# Tuning a minibinder against PqqA binding protein

The target was PqqA binding protein from Gammaproteobacteria.

Target sequence: MIENHHIINIAPLHRFQWEEAQQCFVILYPEGMVQLNPTAGEILRRCDGQRCVTDIVRDLQNTFPEGGNAIAADVSDFLEAAQEHGWISIK

Starting minibinder sequence: NNMSLKSVFKIKGESDVTPEQKEELKEFARGFADGVEELINEAEEESEEDKENKKTIRIGIKKLRKMADDPNVPVMKIIASMRFIQSYLQ

In silico complex, binder last:
């Protein structure tokens, strides 16, 4: 279970990057790639092994003020799913 | 085989390749794995990061070779695997 103080990183054996051919952010791993929607990409680009969940939410609220209070729940839901897929790790 | 990394990385999906081109891609992937393995075998390990990167690249190569030999592998998995390996080579 991911909590607000947890520091989030991209998991070992996974790379987050922009893919020009796909025109989207992706997660690369040894056996494939996952294409990310823009919201997932914006969350994952902030998973740098230095920001905790609170920091990620704050940064997103500052960058996308129109998202307001909904951002915190959206980030929490996404990070739980990403952890289940093995894309992220807690530092 | 007239493929290059540049042309391979422009492929967007299965519909972009014929069955013949898919076989060419598999052969290209095997050559890519061989070349990368030779490169990292000869490179000096200057840091713990270099050592960890080589370990990760070897994992990628093993997976890529297995996929190249799989008749049912999707094209995009082969391409993604090569992309993964390349991301550690700069």
């Amino acid at each position: 279970m991911i909590e607000n103080h947890h520091i989030i990183n991209i998991a070992p054996l996974h790379r987050f990057q922009w893919e020009e051919a796909q025109q989207c952010f992706v997660i690369l791993y040894p056996e494939g790639m996952v294409q990310l929607n823009p919201t997932a990409g914006e969350i994952l680009r902030r998973c740098d092994g230095q920001r905790c969940v609170t920091d990620i939410v704050r940064d997103l609220q500052n960058t996308f003020p129109e998202g307001g209070n909904a951002i915190a729940a959206d980030v929490s839901d996404f990070l739980e799913a990403a952890q289940e897929h093995g894309w992220i790790s807690i530092k | 085989n007239n493929m290059s990394l540049k042309s391979v990385f422009k492929i967007k999906g299965e519909s972009d390749v014929t069955p013949e081109q898919k076989e060419e891609l598999k052969e290209f992937a095997r050559g890519f794995a061989d070349g990368v393995e030779e490169l990292i075998n000869e490179a000096e390990e200057e840091s713990e990061e270099d050592k960890e990167n080589k370990k990760t690249i070897r994992i990628g190569i093993k997976k890529l070779r297995k996929m190249a030999d799989d008749p049912n592998v999707p094209v995009m998995k082969i391409i993604a695997s090569m992309r993964f390996i390349q991301s550690y080579l700069q």

All structures and binding outcomes here were predicted by computer, not measured.

## 1. R83K

The first candidate changed Arg83, in binder helix 4, which lay against target Glu19 and Leu28 and formed a salt bridge with the glutamate. The binder bearing R83K was predicted to engage the target far more tightly than the starting design, and it became the incumbent, the design on which further substitutions were made.

Lys83 kept the same partners and the salt bridge, so the contacts did not explain the gain. Perhaps the slimmer lysine fitted its positive charge into this spot more easily.

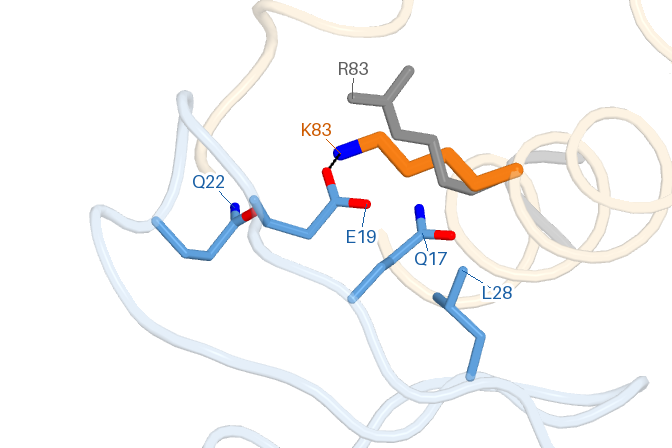
R83K near target Gln17, Glu19, Gln22 and Leu28, with the old side chain in gray, the new one in orange and target residues in blue. Dashes in these pictures mark polar contacts in a single prediction; the text goes by what most predictions agree on, which may be fewer bonds.

## 2. N53D

Asn53, in binder helix 3, had no lasting contact with the target. Set against the incumbent, the N53D variant showed about the same predicted binding. Asp53 made no lasting contact either, which probably explained why the added negative charge mattered so little. The substitution was not kept.

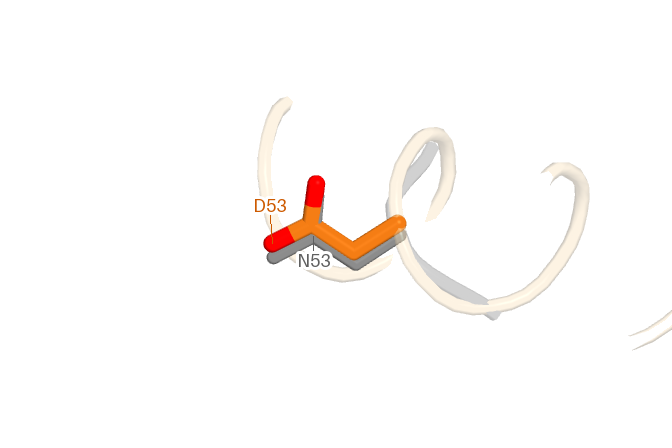
N53D, with no target residue near enough to be drawn.

## 3. K12R/K77Q/F84I

Binder Lys12, in a loop, rested on target Ala21. In helix 4, Lys77 grazed target Glu31, while Phe84 nestled among target Leu13, Arg15, Leu28, Tyr29 and Pro30. In this binder, K12R/K77Q/F84I sharply reduced predicted binding.

The candidate could not be placed reliably on the target and was dropped. Losing the well-surrounded aromatic ring was a plausible cause, though this candidate could not separate the three substitutions.

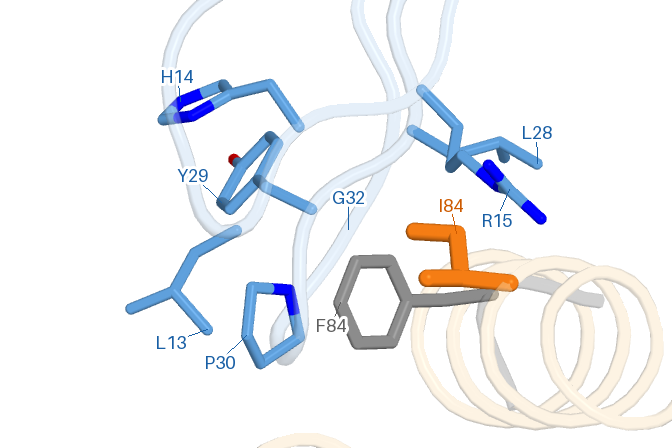
F84I overlaid on the earlier design's pose, among target residues including Leu13, Arg15, Leu28, Tyr29 and Pro30.

## 4. S81R

Ser81, in binder helix 4, formed a hydrogen bond to the backbone of target Pro30. In terms of computed binding, S81R was a large step backward from the incumbent.

Arg81 lost that bond, but touched target Pro30 and Glu31 and formed a salt bridge with the latter. Binder Lys77 also gained a salt bridge to Glu31, and binder Ala80 came into contact with it. Meanwhile, binder Thr56 left target Leu13, and binder Lys63 lost its packing against Pro30 and Glu31. The long arginine probably disturbed the fit by more than the new charge pairs could repay, and Ser81 stayed.

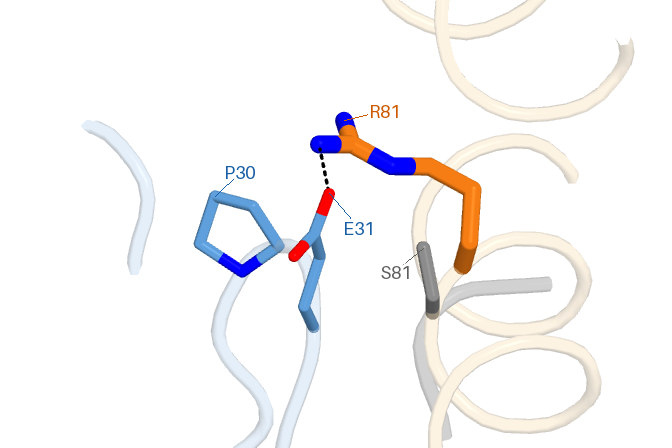
S81R beside target Pro30 and Glu31.

## 5. K63W/M76L/K83Y

Lys63, in binder helix 3, lay against target Pro30 and formed a salt bridge with Glu31. In helix 4, Met76 brushed target Gln22 and Met33, and Lys83 met target Glu19 and Leu28. When the K63W/M76L/K83Y variant was assessed, its modelled binding was much weaker than the incumbent's.

Trp63 and Tyr83 kept their predecessors' neighbors, with the tyrosine hydrogen bonding to Glu19, but both salt bridges were gone. Binder Leu76 settled on target Met33 and binder Ile59 reached Pro30, while binder Phe84 lost touch with target Arg15. Neutral rings may have suited the two glutamates less well than lysines did, though no single substitution could be blamed. None was kept.

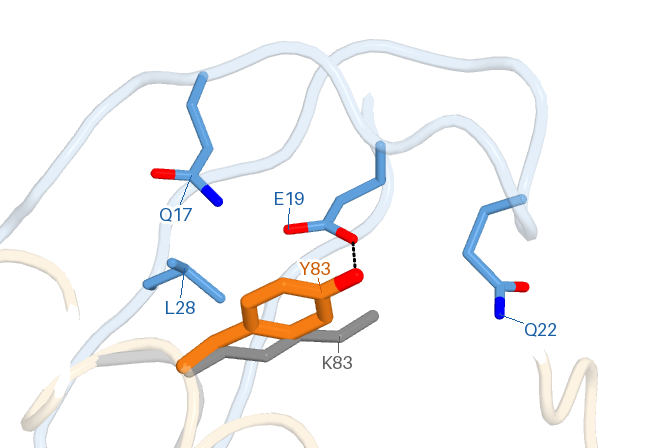
K83Y near target Gln17, Glu19, Gln22 and Leu28.

## 6. S81M

This candidate put methionine in place of binder Ser81, the hydrogen bond partner of the target's Pro30 backbone. The S81M variant's engagement with the target was expected to fade steeply.

No dependable bound arrangement emerged, and the serine was retained. Methionine and arginine differ in charge, but both are long and lack a hydroxyl, suggesting that this position needed a small hydrogen bond donor.

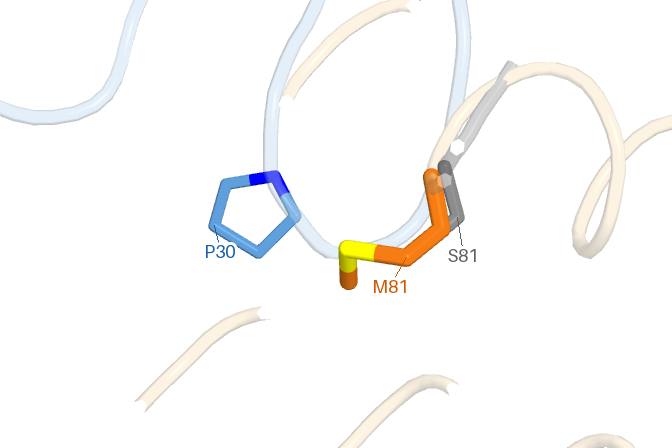
S81M beside target Pro30.

## 7. F84Y

F84Y added a hydroxyl to binder Phe84, whose ring sat among target Leu13, Arg15, Leu28, Tyr29 and Pro30. The binder bearing F84Y was predicted to hold the target far less tightly than the incumbent did.

Tyr84 kept all those neighbors and added a hydrogen bond to the backbone of Leu13, so the contacts alone did not explain the loss. Burying a hydroxyl in this largely nonpolar patch may have cost more than the bond returned. Phe84 stayed.

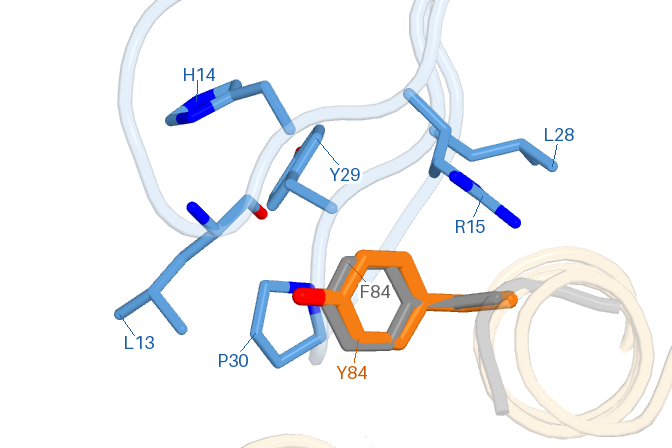
F84Y among target Leu13, His14, Arg15, Leu28, Tyr29 and Pro30.

## 8. K12L/K63V/F84V

Aliphatic side chains replaced three binder residues: Lys12 on target Ala21, Lys63 on target Pro30 and Glu31, and Phe84 in the patch around target Leu13 and Leu28. In this binder, K12L/K63V/F84V greatly lowered computed binding.

The candidate's position on the target was too uncertain to read contacts from, and it was discarded. Valine could neither supply the charge of Lys63 nor fill the space of Phe84, and either loss, or that of Lys12, may have contributed.

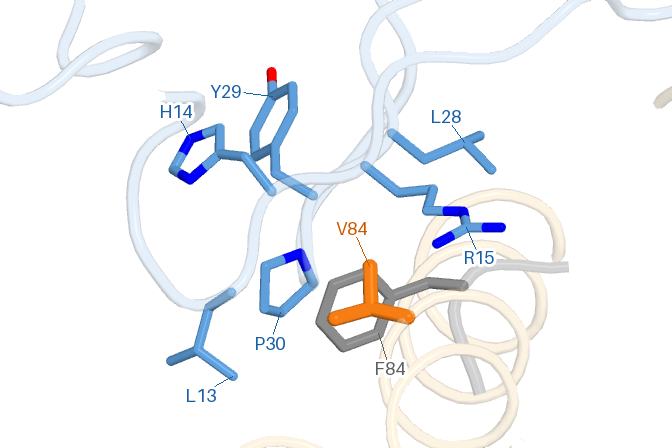
F84V with target Leu13, His14, Arg15, Leu28, Tyr29 and Pro30.

## 9. I59N

Ile59, in binder helix 3, leaned on target Leu13. For predicted binding, I59N was a major setback relative to the incumbent.

Asn59 made no consistent contact with the target. Its polar amide was probably a poor partner for leucine, whose hydrocarbon side chain offers no hydrogen bonds to replace those with water. The isoleucine was retained.

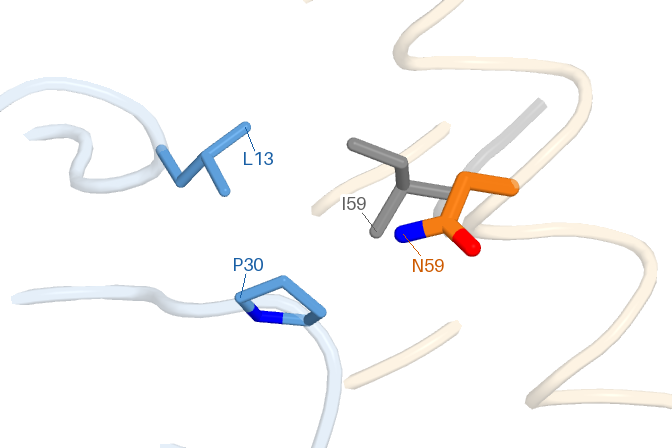
I59N near target Leu13 and Pro30.

## 10. A80L/F84W/S87A

All three substitutions fell in binder helix 4. Ala80 sat against target Gly32 and Met33, Phe84 occupied its nonpolar patch, and Ser87 touched and hydrogen bonded to target Arg15. On assessment, the A80L/F84W/S87A variant's predicted binding was far weaker than that of the incumbent.

It gave no trustworthy complex and was set aside. Leucine and tryptophan may have crowded the interface while alanine removed a useful hydroxyl, but their effects could not be told apart.

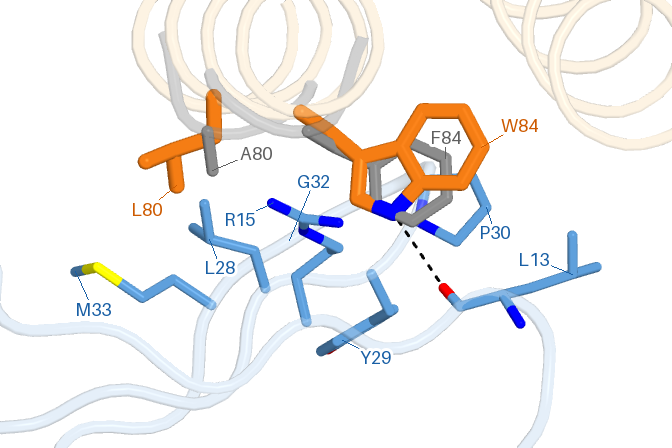
F84W and A80L with target residues including Leu13, Arg15, Leu28, Pro30, Gly32 and Met33.

## 11. K10A

Lys10, in binder helix 1, only skimmed target Ala21. The K10A variant's engagement with the target was predicted to intensify, and it became the incumbent, carrying R83K with it.

Ala10 touched Ala21 just as lightly, so no new contact accounted for the gain. A small, helix-friendly residue may have helped this part of the binder settle beside the target.

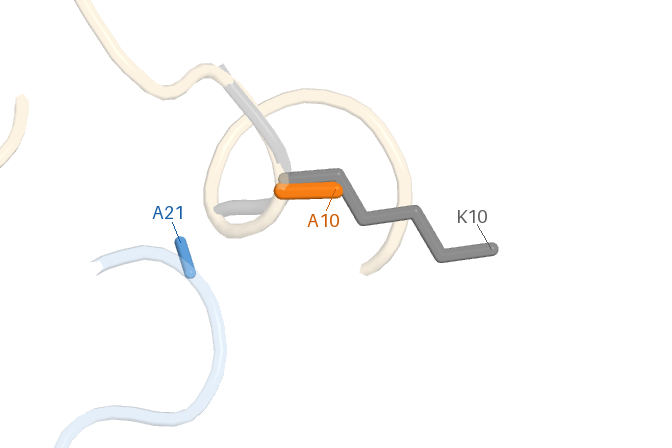
K10A near target Ala21.

## 12. Y88R

Tyr88, in binder helix 4, lay against target Arg15. As modelled, the binder bearing Y88R engaged the target much less tightly than the incumbent.

Arg88 formed hydrogen bonds to the backbone of target Pro12 and His14, and binder Phe84 gained contact with that histidine. However, the substitution also put a positive charge close to Arg15. Repulsion, in place of a favorable pairing between ring and arginine, probably outweighed the additions. Tyr88 stayed.

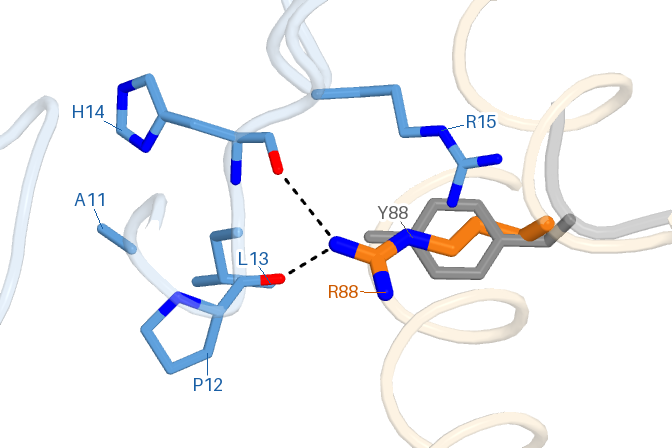
Y88R alongside target Ala11, Pro12, Leu13, His14 and Arg15.

## 13. L39Y/T56S/K77R

Leu39, in binder helix 2, had no persistent target contact. Thr56 in helix 3 rested on target Leu13, and Lys77 in helix 4 grazed target Glu31. In terms of predicted binding, L39Y/T56S/K77R was an improvement over the incumbent, and all three substitutions were carried forward.

Tyr39 remained off the interface, and Ser56 only brushed Leu13. Arg77 lay against Glu31 and hydrogen bonded to its backbone. Arginine's reach and extra hydrogen bond donors offered a plausible explanation, but K77R was not tested alone.

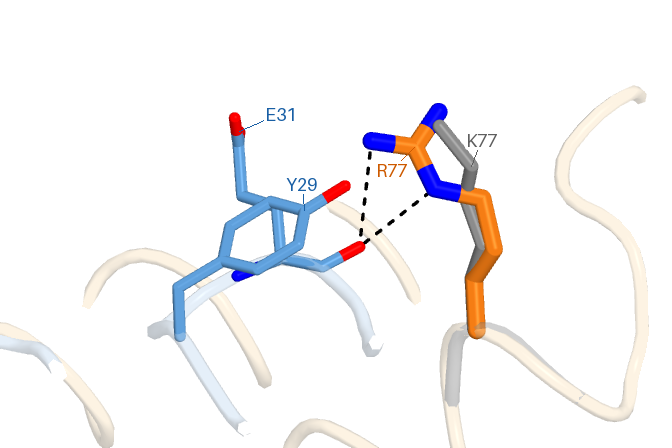
K77R near target Tyr29 and Glu31.

## 14. K12L

This candidate changed only Lys12, the binder loop residue resting on target Ala21. Assessed on its own, K12L gave computed binding weaker than the incumbent's.

Leu12 had no stable contact with the target. The shorter, branched side chain may have been unable to reach Ala21 as the flexible lysine did, and Lys12 was kept.

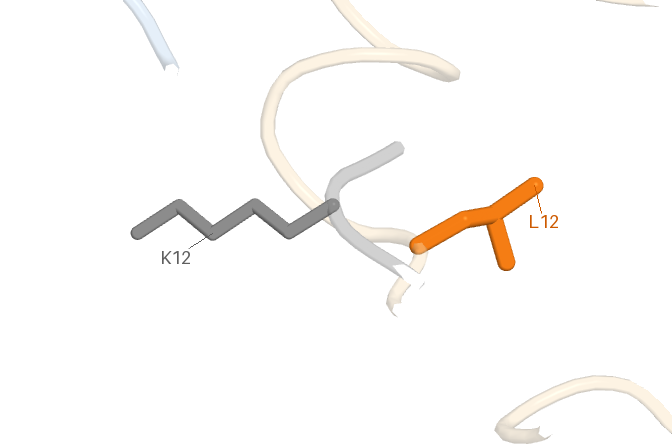
K12L with the old binder overlaid on the new pose and no target residue near enough to be drawn.

## 15. F84I

Here isoleucine alone replaced binder Phe84, which still touched target Leu13, Arg15, Leu28, Tyr29 and Pro30. In this binder, F84I cut predicted binding severely.

The variant found no reliable placement and was dropped. Being hydrophobic was apparently not enough here. Taken with F84Y, the result suggested that the patch favored a flat ring with no polar tip.

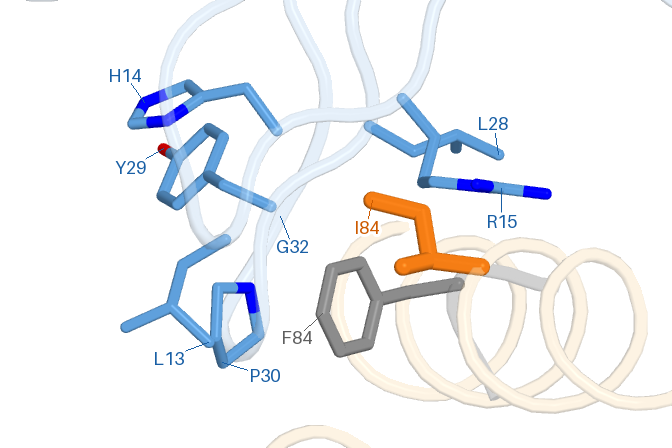
F84I superimposed on the earlier design's pose, with target residues including Leu13, Arg15, Leu28, Tyr29 and Pro30.

## 16. A10V

Ala10, in binder helix 1, made only glancing contact with target Ala21. The A10V variant's engagement with the target was expected to weaken.

Val10 still skimmed Ala21, but binder Lys12 lost its contact there. Valine is bulkier than alanine and less comfortable in a helix, so it may have shifted the adjoining loop. Alanine, the smallest residue tried here, stayed.

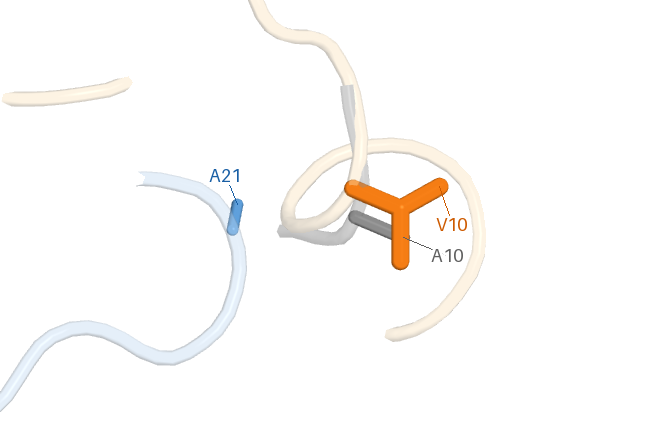
A10V near target Ala21.

## 17. F9E/I11S/M67E

Phe9, in binder helix 1, brushed target Ala21, and the binder's loop residue Ile11 grazed target Ala21 and Gln22. Met67, in binder helix 3, lay against target Glu31. The binder bearing F9E/I11S/M67E was predicted to engage the target far less tightly than the incumbent.

Its bound position was unresolved, and it was not kept. Glu67 may have repelled Glu31, and replacing three hydrophobic residues may have unsettled the binder's fold, but neither effect was isolated.

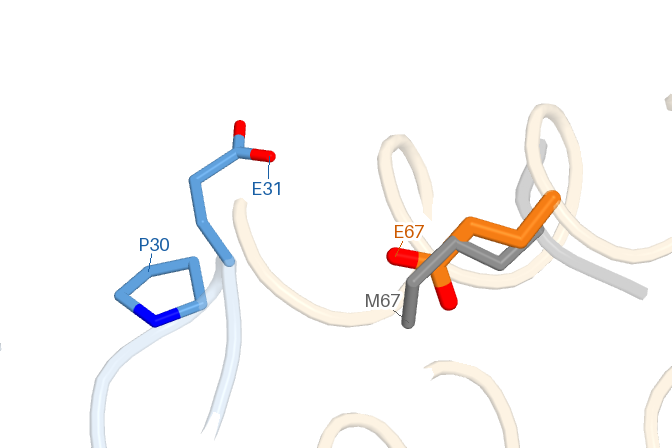
M67E beside target Pro30 and Glu31.

## The resulting design

The best design was candidate 13, which carried K10A/L39Y/T56S/K77R/R83K. Its interface was modelled with confidence, and its predicted binding was far better than that of the start.

Final sequence: NNMSLKSVFAIKGESDVTPEQKEELKEFARGFADGVEEYINEAEEESEEDKENKKSIRIGIKKLRKMADDPNVPVMRIIASMKFIQSYLQ

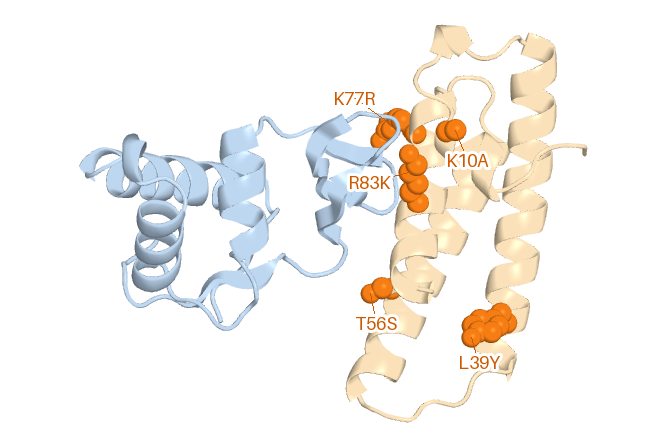
The whole final complex, with the target in pale blue, the binder in pale orange and side chains that differ from the start as orange spheres.

## What this target wanted from a binder

The predictions favored an interface built on binder helix 4, with phenylalanine at position 84 among target Leu13, Arg15, Leu28, Tyr29 and Pro30. Around it, they favored a small serine at 81 for the backbone of target Pro30, lysine over arginine at 83 for target Glu19, and tyrosine at 88 against target Arg15. Beyond that helix, they preferred hydrophobic Ile59 on target Leu13, and small Ala10 with long Lys12 near target Ala21.

Other binder contacts were changed only in combination, so their requirements were less certain. Lys63, Met67 and Arg77 gathered around target Glu31, Ala80 fitted against target Gly32 and Met33, and Ser87 hydrogen bonded to target Arg15.

The predictions disfavored long side chains at binder position 81, a hydroxylated ring or a branched aliphatic residue at 84, a polar residue at 59, and positive charge at 88. Extra hydrogen bonds or salt bridges did not rescue candidates that appeared to compromise the fit or bring like charges together.